How does an antibody grip a surface where acids, arginines and hydrophobic side chains lie close together? Burying a charge costs hydration, so the binder must offer polar partners while covering the greasy patches. This is the problem posed by our target, a halobacterial output domain-containing protein from Natrinema.

Target sequence: MTRHDGTSTANSPGDGSDSEPYTARYDWDGTDLPSSSIVRTVAAVTGMEPADMRPLYDVVDAEAVDRLFTRTRGRARPERLSFRFEDCDVTVHGDGRVVVAV

Starting antibody Fv: VH: QVQLVQSGAEVKKPGASVKVSCKASGYTFTNLFINWVRQATGQGLEWMGWMILDDDDTGYAQKFQGRVTMTRNTSISTAYMELSSLRSEDTAVYYCARNLFLIISKSGDDIGVWGQGTTVTVSS VL: QSVLTQPPSVSAAPGQKVTISCSGSSSNIGSYKVYWYQQLPGTAPKLLIYSNNKRPSGIPDRFSGSKSGTSATLGITGLQTGDEADYYCGTWDGSLDLQGVFGGGTKLTVL

Backbone model:
């Protein structure tokens, strides 16, 4: 079952989690998009409001990332794609995980 | 600064294969999204495909599907593009480019970096 | 030929302004960010504009980009003889699987 908000009640985000990456799970076969999922997950980890974050499209072509994971049309979905966003290491996985390490 | 250094020029006969290398240096811990682009003499740029260097994931241009294979050796930060069944029309300069059409880093040094190009000449 | 259409050439005098158009469709420019590349003679292409209208570090503000609907435009003001080059627009096309596409290129001559 995909969690629509994309944030599990796993590790407390923010100041105490330096020893372990935060993972949220989404459903790329459902209605979830990597672009919104990344923003939501990084906001949860950093404690920032989305309005205070840099736009994701300044870092990555969000529409292309969404297409890579959600509309594959016979192409294998990427196993993972990593980049830096808001001083975090962000990894988007083909299996639906968004992993954020500070 | 981030650099992409490609292998040297190749001369091939029709029907052979060529394998061009692209070594990345000066990058930080970020995923490398490598694209291959070619340019025949006096012609425009032609996209060939992409590869994510951390894993086996590739996306090939339809025109080259079945003739192109992109691989990597992560221990030496090197991407490869192999084009088989060469024809005279494949004579071109072959470029690798990091983060073409997909910005993955905010550093100006990382955005839009191209290799120097590898000339491949196919003649009988 | 090219999925994205550019004029084959443009020219203007030093100090003047020129624009270079790039026409596409809803499956490419209408959906994805546009990039511009400068290719000086005998060299690899160099990124000039990314994400429609942003300049990498080191690119002067006399280079600008914009996008409207299914078209994109590169603007160059204060033309210098060193601006003579081929200019390419590029983006993703999603009509089938995600494919990279370029315009046919525009040769800029500074008279």
């Amino acid at each position: 079952m995909t969690r629509h908000d994309g944030t599990s009640t796993a590790n407390s985000p923010g100041d105490g989690s330096d020893s372990e990456p935060y993972t949220a799970r989404y459903d790329w076969d459902g209605t979830d998009l990597p672009s919104s999922s990344i923003v939501r997950t990084v906001a949860a980890v950093t404690g920032m409001e989305p309005a205070d974050m840099r736009p994701l499209y300044d870092v990555v072509d969000a529409e292309a990332v969404d297409r890579l994971f959600t509309r594959t049309r016979g192409r294998a979905r990427p196993e993972r794609l990593s980049f830096r966003f808001e001083d975090c290491d962000v990894t988007v996985h083909g299996d639906g995980r968004v992993v954020v390490a500070v | 600064q981030v650099q992409l250094v490609q292998s040297g020029a190749e001369v091939k006969k029709p029907g052979a294969s060529v394998k061009v290398s692209c070594k990345a240096s000066g990058y930080t811990f970020t995923n490398l999204f490598i694209n291959w682009v070619r340019q025949a003499t006096g012609q425009g740029l032609e996209w060939m495909g992409w590869m994510i260097l951390d894993d086996d994931d590739t996306g090939y241009a339809q025109k080259f599907q079945g003739r192109v294979t992109m691989t990597r050796n992560t221990s030496i930060s090197t991407a490869y593009m192999e084009l088989s069944s060469l024809r005279s029309e494949d004579t071109a300069v072959y470029y690798c480019a990091r983060n073409l059409f997909l910005i993955i880093s905010k550093s100006g040094d990382d955005i839009g970096v191209w290799g120097q190009g590898t000339t491949v000449t196919v003649s009988s | 030929q090219s999925v994205l259409t550019q004029p084959p050439s443009v020219s203007a005098a030093p100090g003047q302004k020129v624009t270079i158009s790039c026409s596409g469709s809803s499956s490419n420019i209408g959906s994805y960010k546009v990039y511009w590349y400068q290719q000086l003679p005998g060299t690899a292409p160099k990124l000039l504009i990314y994400s429609n209208n942003k300049r990498p570090s080191g690119i002067p503000d006399r280079f600008s980009g914009s996008k409207s609907g299914t078209s994109a435009t590169l603007g160059i003001t204060g033309l210098q003889t060193g601006d003579e080059a081929d200019y390419y627009c590029g983006t993703w096309d999603g009509s089938l699987d995600l494919q990279g596409v370029f315009g046919g290129g525009t040769k800029l001559t500074v008279l």

Binder residues carry HC or LC for heavy or light chain and are numbered sequentially along each; target residues have no prefix. All structures and binding changes here are computed predictions, not measurements. Each step makes one replacement in the parent, the best design so far.

## Step 1: HC T30S

Problem: Tighter or looser binding after HC T30S?

Solution: Neither, really, in the prediction, so the parent stays. This CDR-H1 position makes no lasting target contact with or without threonine's methyl group. Elsewhere, LC K33 gains a hydrogen bond to the Y57 backbone, while HC I104 loses its backbone bond to V59 and LC L98 leaves A64.

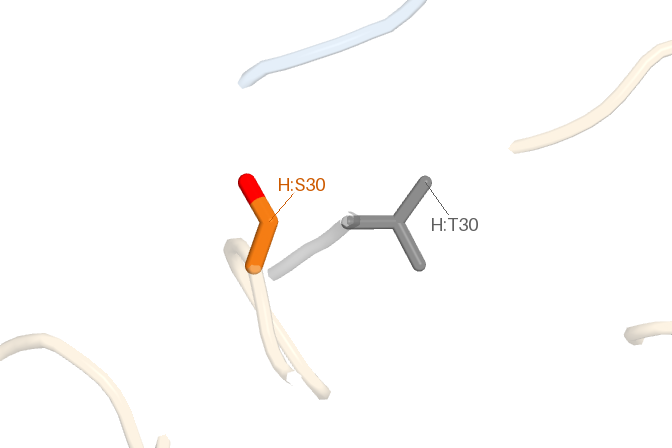
HC T30S, with the old binder laid onto the new pose: the old side chain is gray, the new one orange, and target residues, blue in close-ups, are too distant to appear here. The close-ups each come from a single predicted structure, whose polar contacts are dashed; some don't hold up in repeat predictions, and the text doesn't count them.

## Step 2: HC N31M

Problem: How does HC N31M affect the thermodynamic favourability of binding?

Solution: It is predicted to go down, and we keep the parent. The CDR-H1 asparagine rests against S82 on a target strand. Methionine is longer and lacks the amide, which may suit that polar spot poorly, but the variant cannot be placed reliably enough to tell.

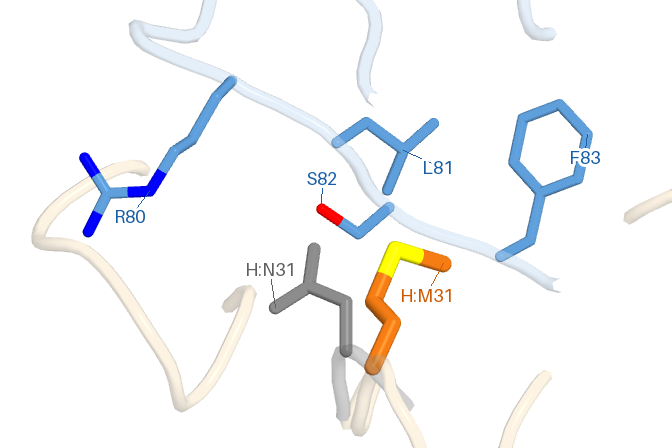
HC N31M laid onto the parent's pose, with target R80, L81, S82 and F83.

## Step 3: LC Y32L

Problem: Categorise LC Y32L: affinity-enhancing, affinity-reducing or affinity-neutral?

Solution: Affinity-reducing, as modelled, so tyrosine stays. In CDR-L1 it lies against the helical residues E63 and A64. A flat ring plausibly covers them better than branched leucine, although leucine's own contacts are uncertain.

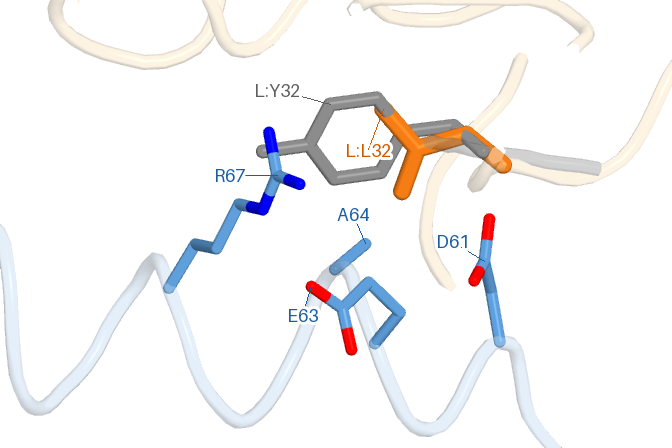
LC Y32L beside target D61, E63, A64 and R67.

## Step 4: LC L98I

Problem: True or false: the LC L98I variant would outperform the parent in binding the target.

Solution: False, it is predicted to underperform and is dropped. The CDR-L3 leucine nestles against A64, R67 and L68 on the same helix. Isoleucine is similarly greasy but branches nearer the backbone, so shape probably matters, though there is no dependable structure to confirm it.

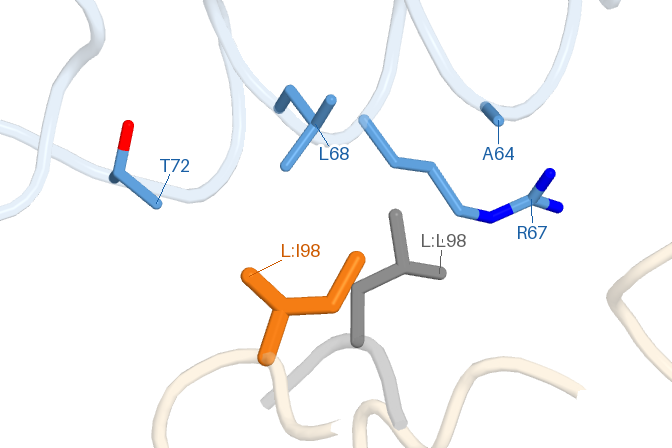
LC L98I with target A64, R67, L68 and T72.

## Step 5: HC D57H

Problem: Does HC D57H give the target a stronger partner than the parent?

Solution: Yes, a far stronger one by prediction, and it becomes the parent. The CDR-H2 aspartate touches P78 and hydrogen-bonds to the E79 backbone. Histidine instead lies along the loop from R75 to P78 and bonds to the A76 backbone. That new bond may help, as may removing a negative charge near E79.

The wider interface shifts too. HC I103 gains packing and a backbone hydrogen bond with D61, and LC K33 bonds to the Y57 backbone. The links from HC I104 to V59, LC G94 to R67 and LC L98 to A64 disappear.

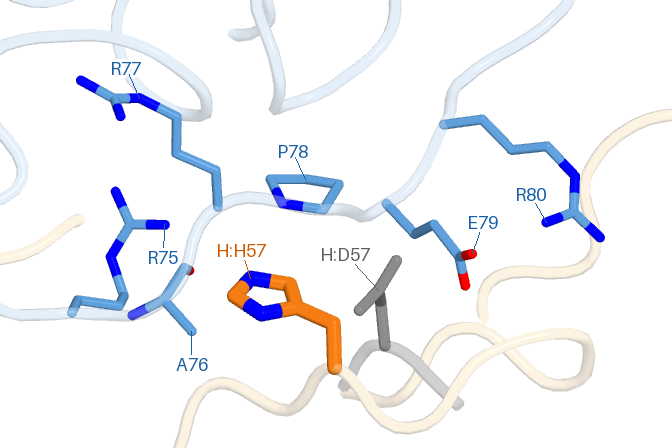
HC D57H alongside target residues R75 through R80.

## Step 6: HC N31F

Problem: Would HC N31F set this binder back?

Solution: Yes, predicted binding worsens, so asparagine remains. In the current parent it touches L81 and S82 and hydrogen-bonds to the S82 backbone. Phenylalanine's ring cannot make that bond and finds no stable contact, a likely reason for the decline. HC F33 also loses L81, although LC G94 regains R67.

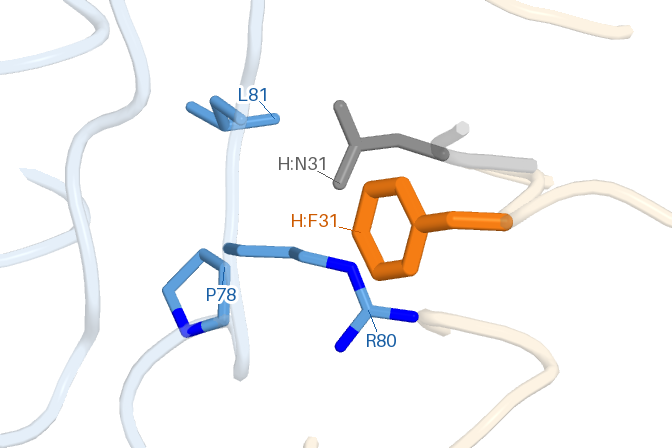
HC N31F, with the old binder laid onto the new pose, near target P78, R80 and L81.

## Step 7: LC Y32V

Problem: Does LC Y32V make binding tighter or looser?

Solution: Much looser, the prediction says, and the parent stands. Where valine settles is unclear, but it has little reach to match tyrosine's coverage of E63 and A64. Together with leucine's result, this suggests that a smaller aliphatic group cannot stand in for the ring.

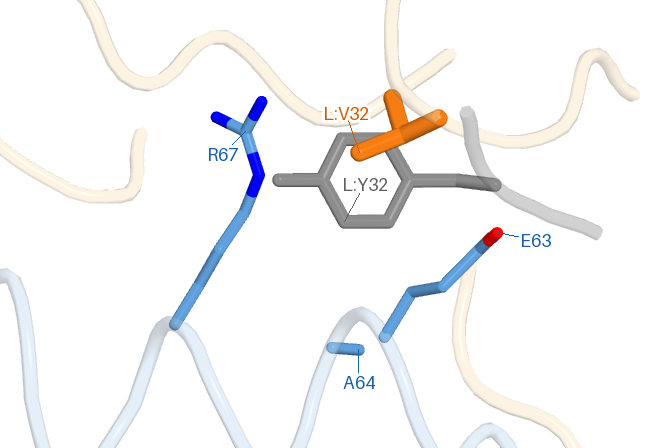
LC Y32V with target E63, A64 and R67.

## Step 8: HC I103E

Problem: What does HC I103E do to the favourability of binding?

Solution: It is essentially unaffected in the model, so we keep isoleucine. This CDR-H3 residue contacts V60 and D61, with a backbone hydrogen bond to the latter; glutamate touches V59 instead. LC Y35 also loses its bond to D61. New contacts may compensate: HC W50 meets R75, and the backbones of LC K33 and LC G94 bond to D61 and R67, respectively.

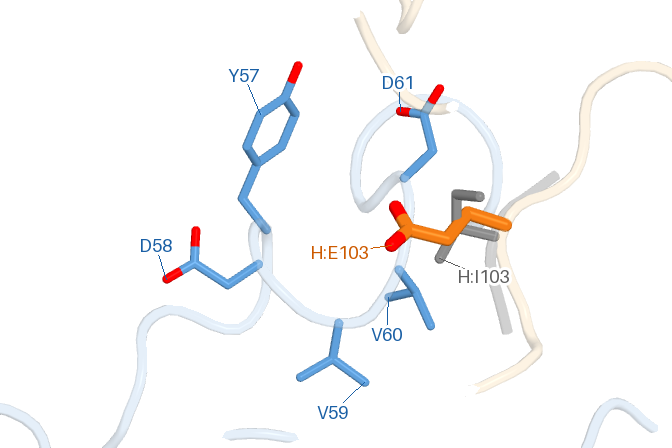
HC I103E beside target residues Y57 through D61.

## Step 9: HC H57S

Problem: Is HC H57S affinity-enhancing, affinity-reducing or affinity-neutral?

Solution: Affinity-enhancing, as computed, and serine is carried forward. It gives up histidine's packing along the loop but keeps the hydrogen bond to the A76 backbone. HC W50 now reaches R75, LC D97 reaches T72, and the LC G94 backbone bonds to R67. Meanwhile HC I103 loses its packing against D61, and LC D97 a salt bridge to R67. Perhaps making the A76 bond with less bulk lets neighbouring residues settle closer.

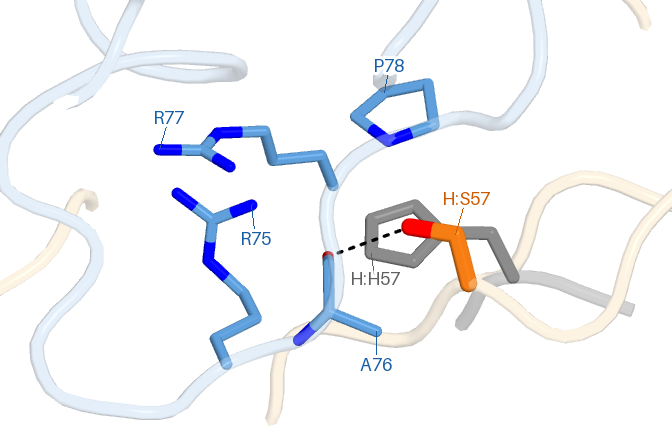
HC H57S with target R75, A76, R77 and P78.

## Step 10: LC G94K

Problem: True or false: LC G94K would bind the target better than the parent does.

Solution: False, it is expected to bind far worse, so glycine stays. Its backbone in CDR-L3 hydrogen-bonds to R67, whereas lysine only grazes that arginine. Added bulk and positive charge probably both disturb the fit. The HC I103 backbone bond to D61 also goes, and new contacts from HC D54 to R80 and LC K54 to D58 are not enough to compensate.

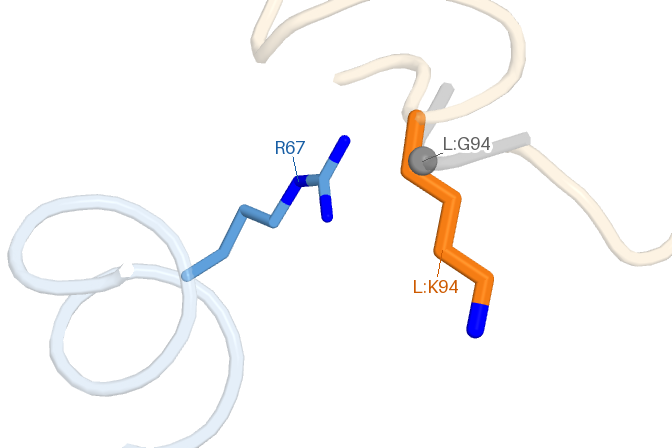
LC G94K next to target R67.

## Step 11: HC S57Q

Problem: Can you tell whether HC S57Q offers the target a stronger partner?

Solution: It offers a weaker one, by prediction, and serine is retained. Glutamine leans on R77 but loses the A76 backbone bond. Both histidine and serine make that bond, suggesting that the placement of the polar group matters more than polarity alone.

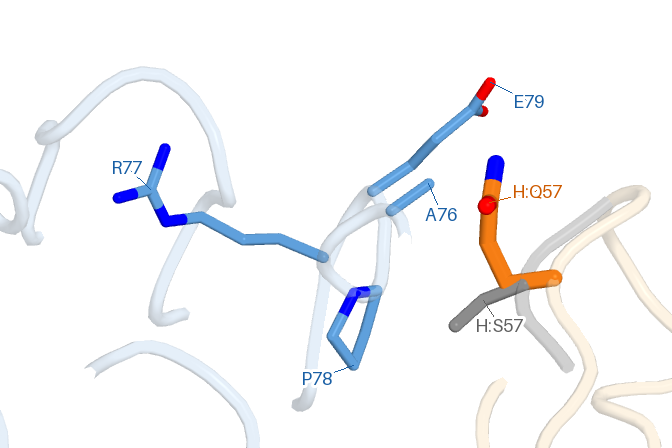
HC S57Q with target A76, R77, P78 and E79.

## Step 12: LC Y35R

Problem: Would LC Y35R be a move backward?

Solution: Yes, modelled binding worsens, and the parent is kept. The CDR-L1 tyrosine only brushes D61, while arginine forms a salt bridge with it. However, HC I103 loses its backbone bond to that same aspartate, and LC D97 leaves T72. The new ion pair may not repay those losses and the cost of dehydrating its charges.

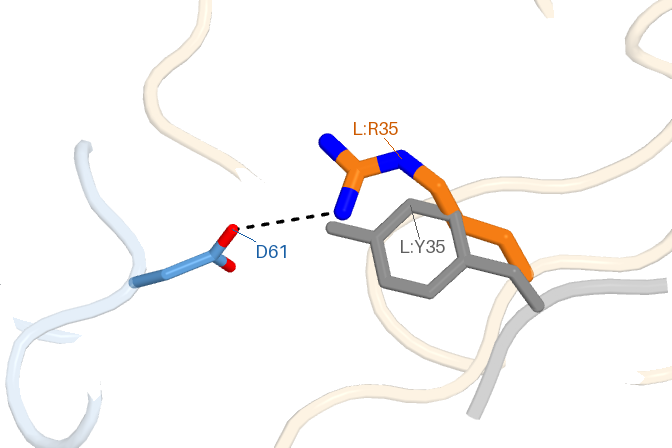
LC Y35R beside target D61.

## Step 13: LC D97Y

Problem: A tighter or looser hold after LC D97Y?

Solution: Far looser in the prediction, so aspartate stays. From CDR-L3 it sits against T72 and R75 and forms a salt bridge with R75. Tyrosine surrenders these for a glancing contact with R67. Either lost charge or added bulk could be responsible.

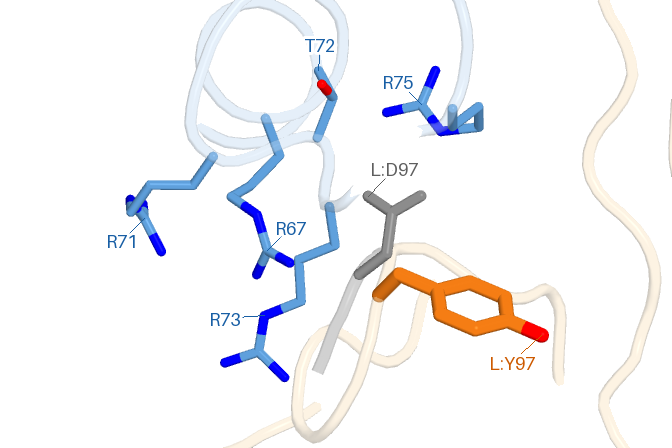
LC D97Y among target R67, R71, T72, R73 and R75.

## Step 14: LC L96P

Problem: How does the favourability of binding respond to LC L96P?

Solution: It goes down, as computed, and leucine remains. Proline preserves this CDR-L3 position's backbone bond to R67 and adds one to R73. LC D97 gains a salt bridge to R67, and LC K54 a bond to the D58 backbone. Yet LC D97 no longer nestles against T72 and R75, and HC I103 loses its D61 bond. Proline's rigid ring may reshape the loop at its neighbour's expense.

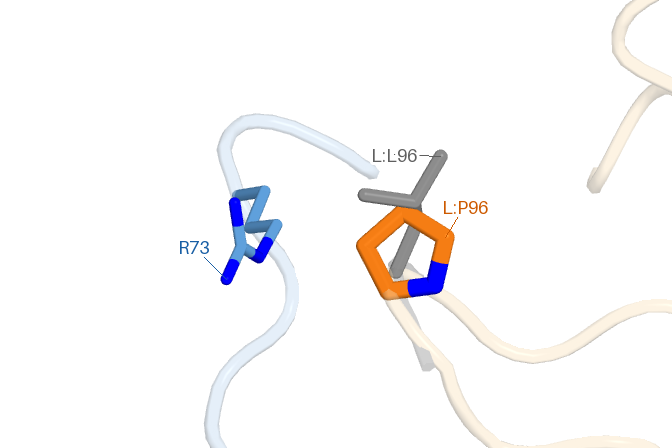
LC L96P near target R73.

## Step 15: LC D97S

Problem: Where does LC D97S belong: affinity-enhancing, affinity-reducing or affinity-neutral?

Solution: Strongly affinity-reducing in the model, leaving the parent unchanged. Serine loses T72 and the R75 salt bridge and scarcely reaches R67, while HC I103 loses its D61 bond. Since small serine and large tyrosine both fare badly, the missing negative charge is the likeliest cause.

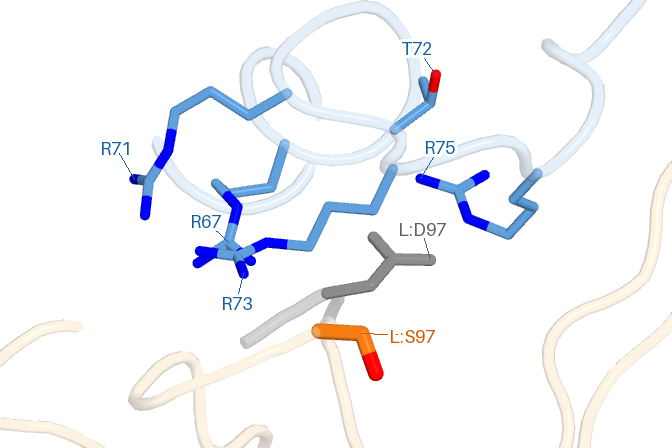
LC D97S with target R67, R71, T72, R73 and R75.

## What the target asks of a binder

The best design differs from the start only by HC D57S, reached through histidine. It is predicted to bind far better, with a confidently modelled interface.

Final sequence: VH: QVQLVQSGAEVKKPGASVKVSCKASGYTFTNLFINWVRQATGQGLEWMGWMILDDDSTGYAQKFQGRVTMTRNTSISTAYMELSSLRSEDTAVYYCARNLFLIISKSGDDIGVWGQGTTVTVSS VL: QSVLTQPPSVSAAPGQKVTISCSGSSSNIGSYKVYWYQQLPGTAPKLLIYSNNKRPSGIPDRFSGSKSGTSATLGITGLQTGDEADYYCGTWDGSLDLQGVFGGGTKLTVL

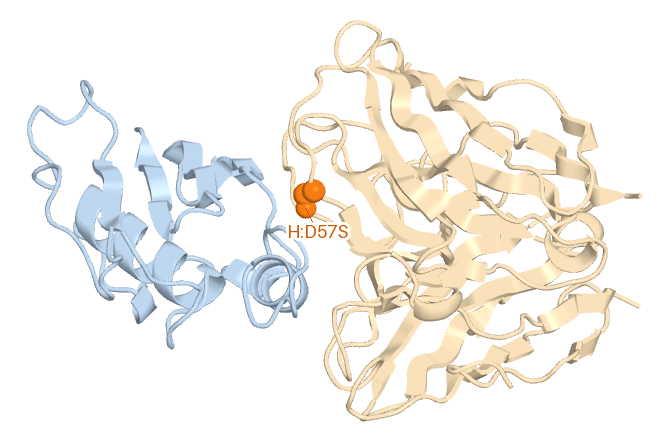
The final complex, with the target pale blue, the binder pale orange and the HC D57S side chain as orange spheres.

The predictions favour polar side chains that meet the target's backbone: a small serine at HC 57 for A76, and asparagine at HC 31 for S82. Facing the arginines, they favour aspartate at LC 97 to pair with R75, and glycine at LC 94 and leucine at LC 96 to present their backbones to R67. Against the helix, they prefer tyrosine at LC 32 and leucine at LC 98.

HC 30 tolerates serine and HC 103 glutamate, without predicted gain. The modelling argues against large hydrophobic residues at HC 31, smaller aliphatic ones at LC 32, lysine at LC 94 and removing the acid at LC 97. It also disfavours arginine at LC 35 and proline at LC 96, whose new bonds come with the loss of existing contacts.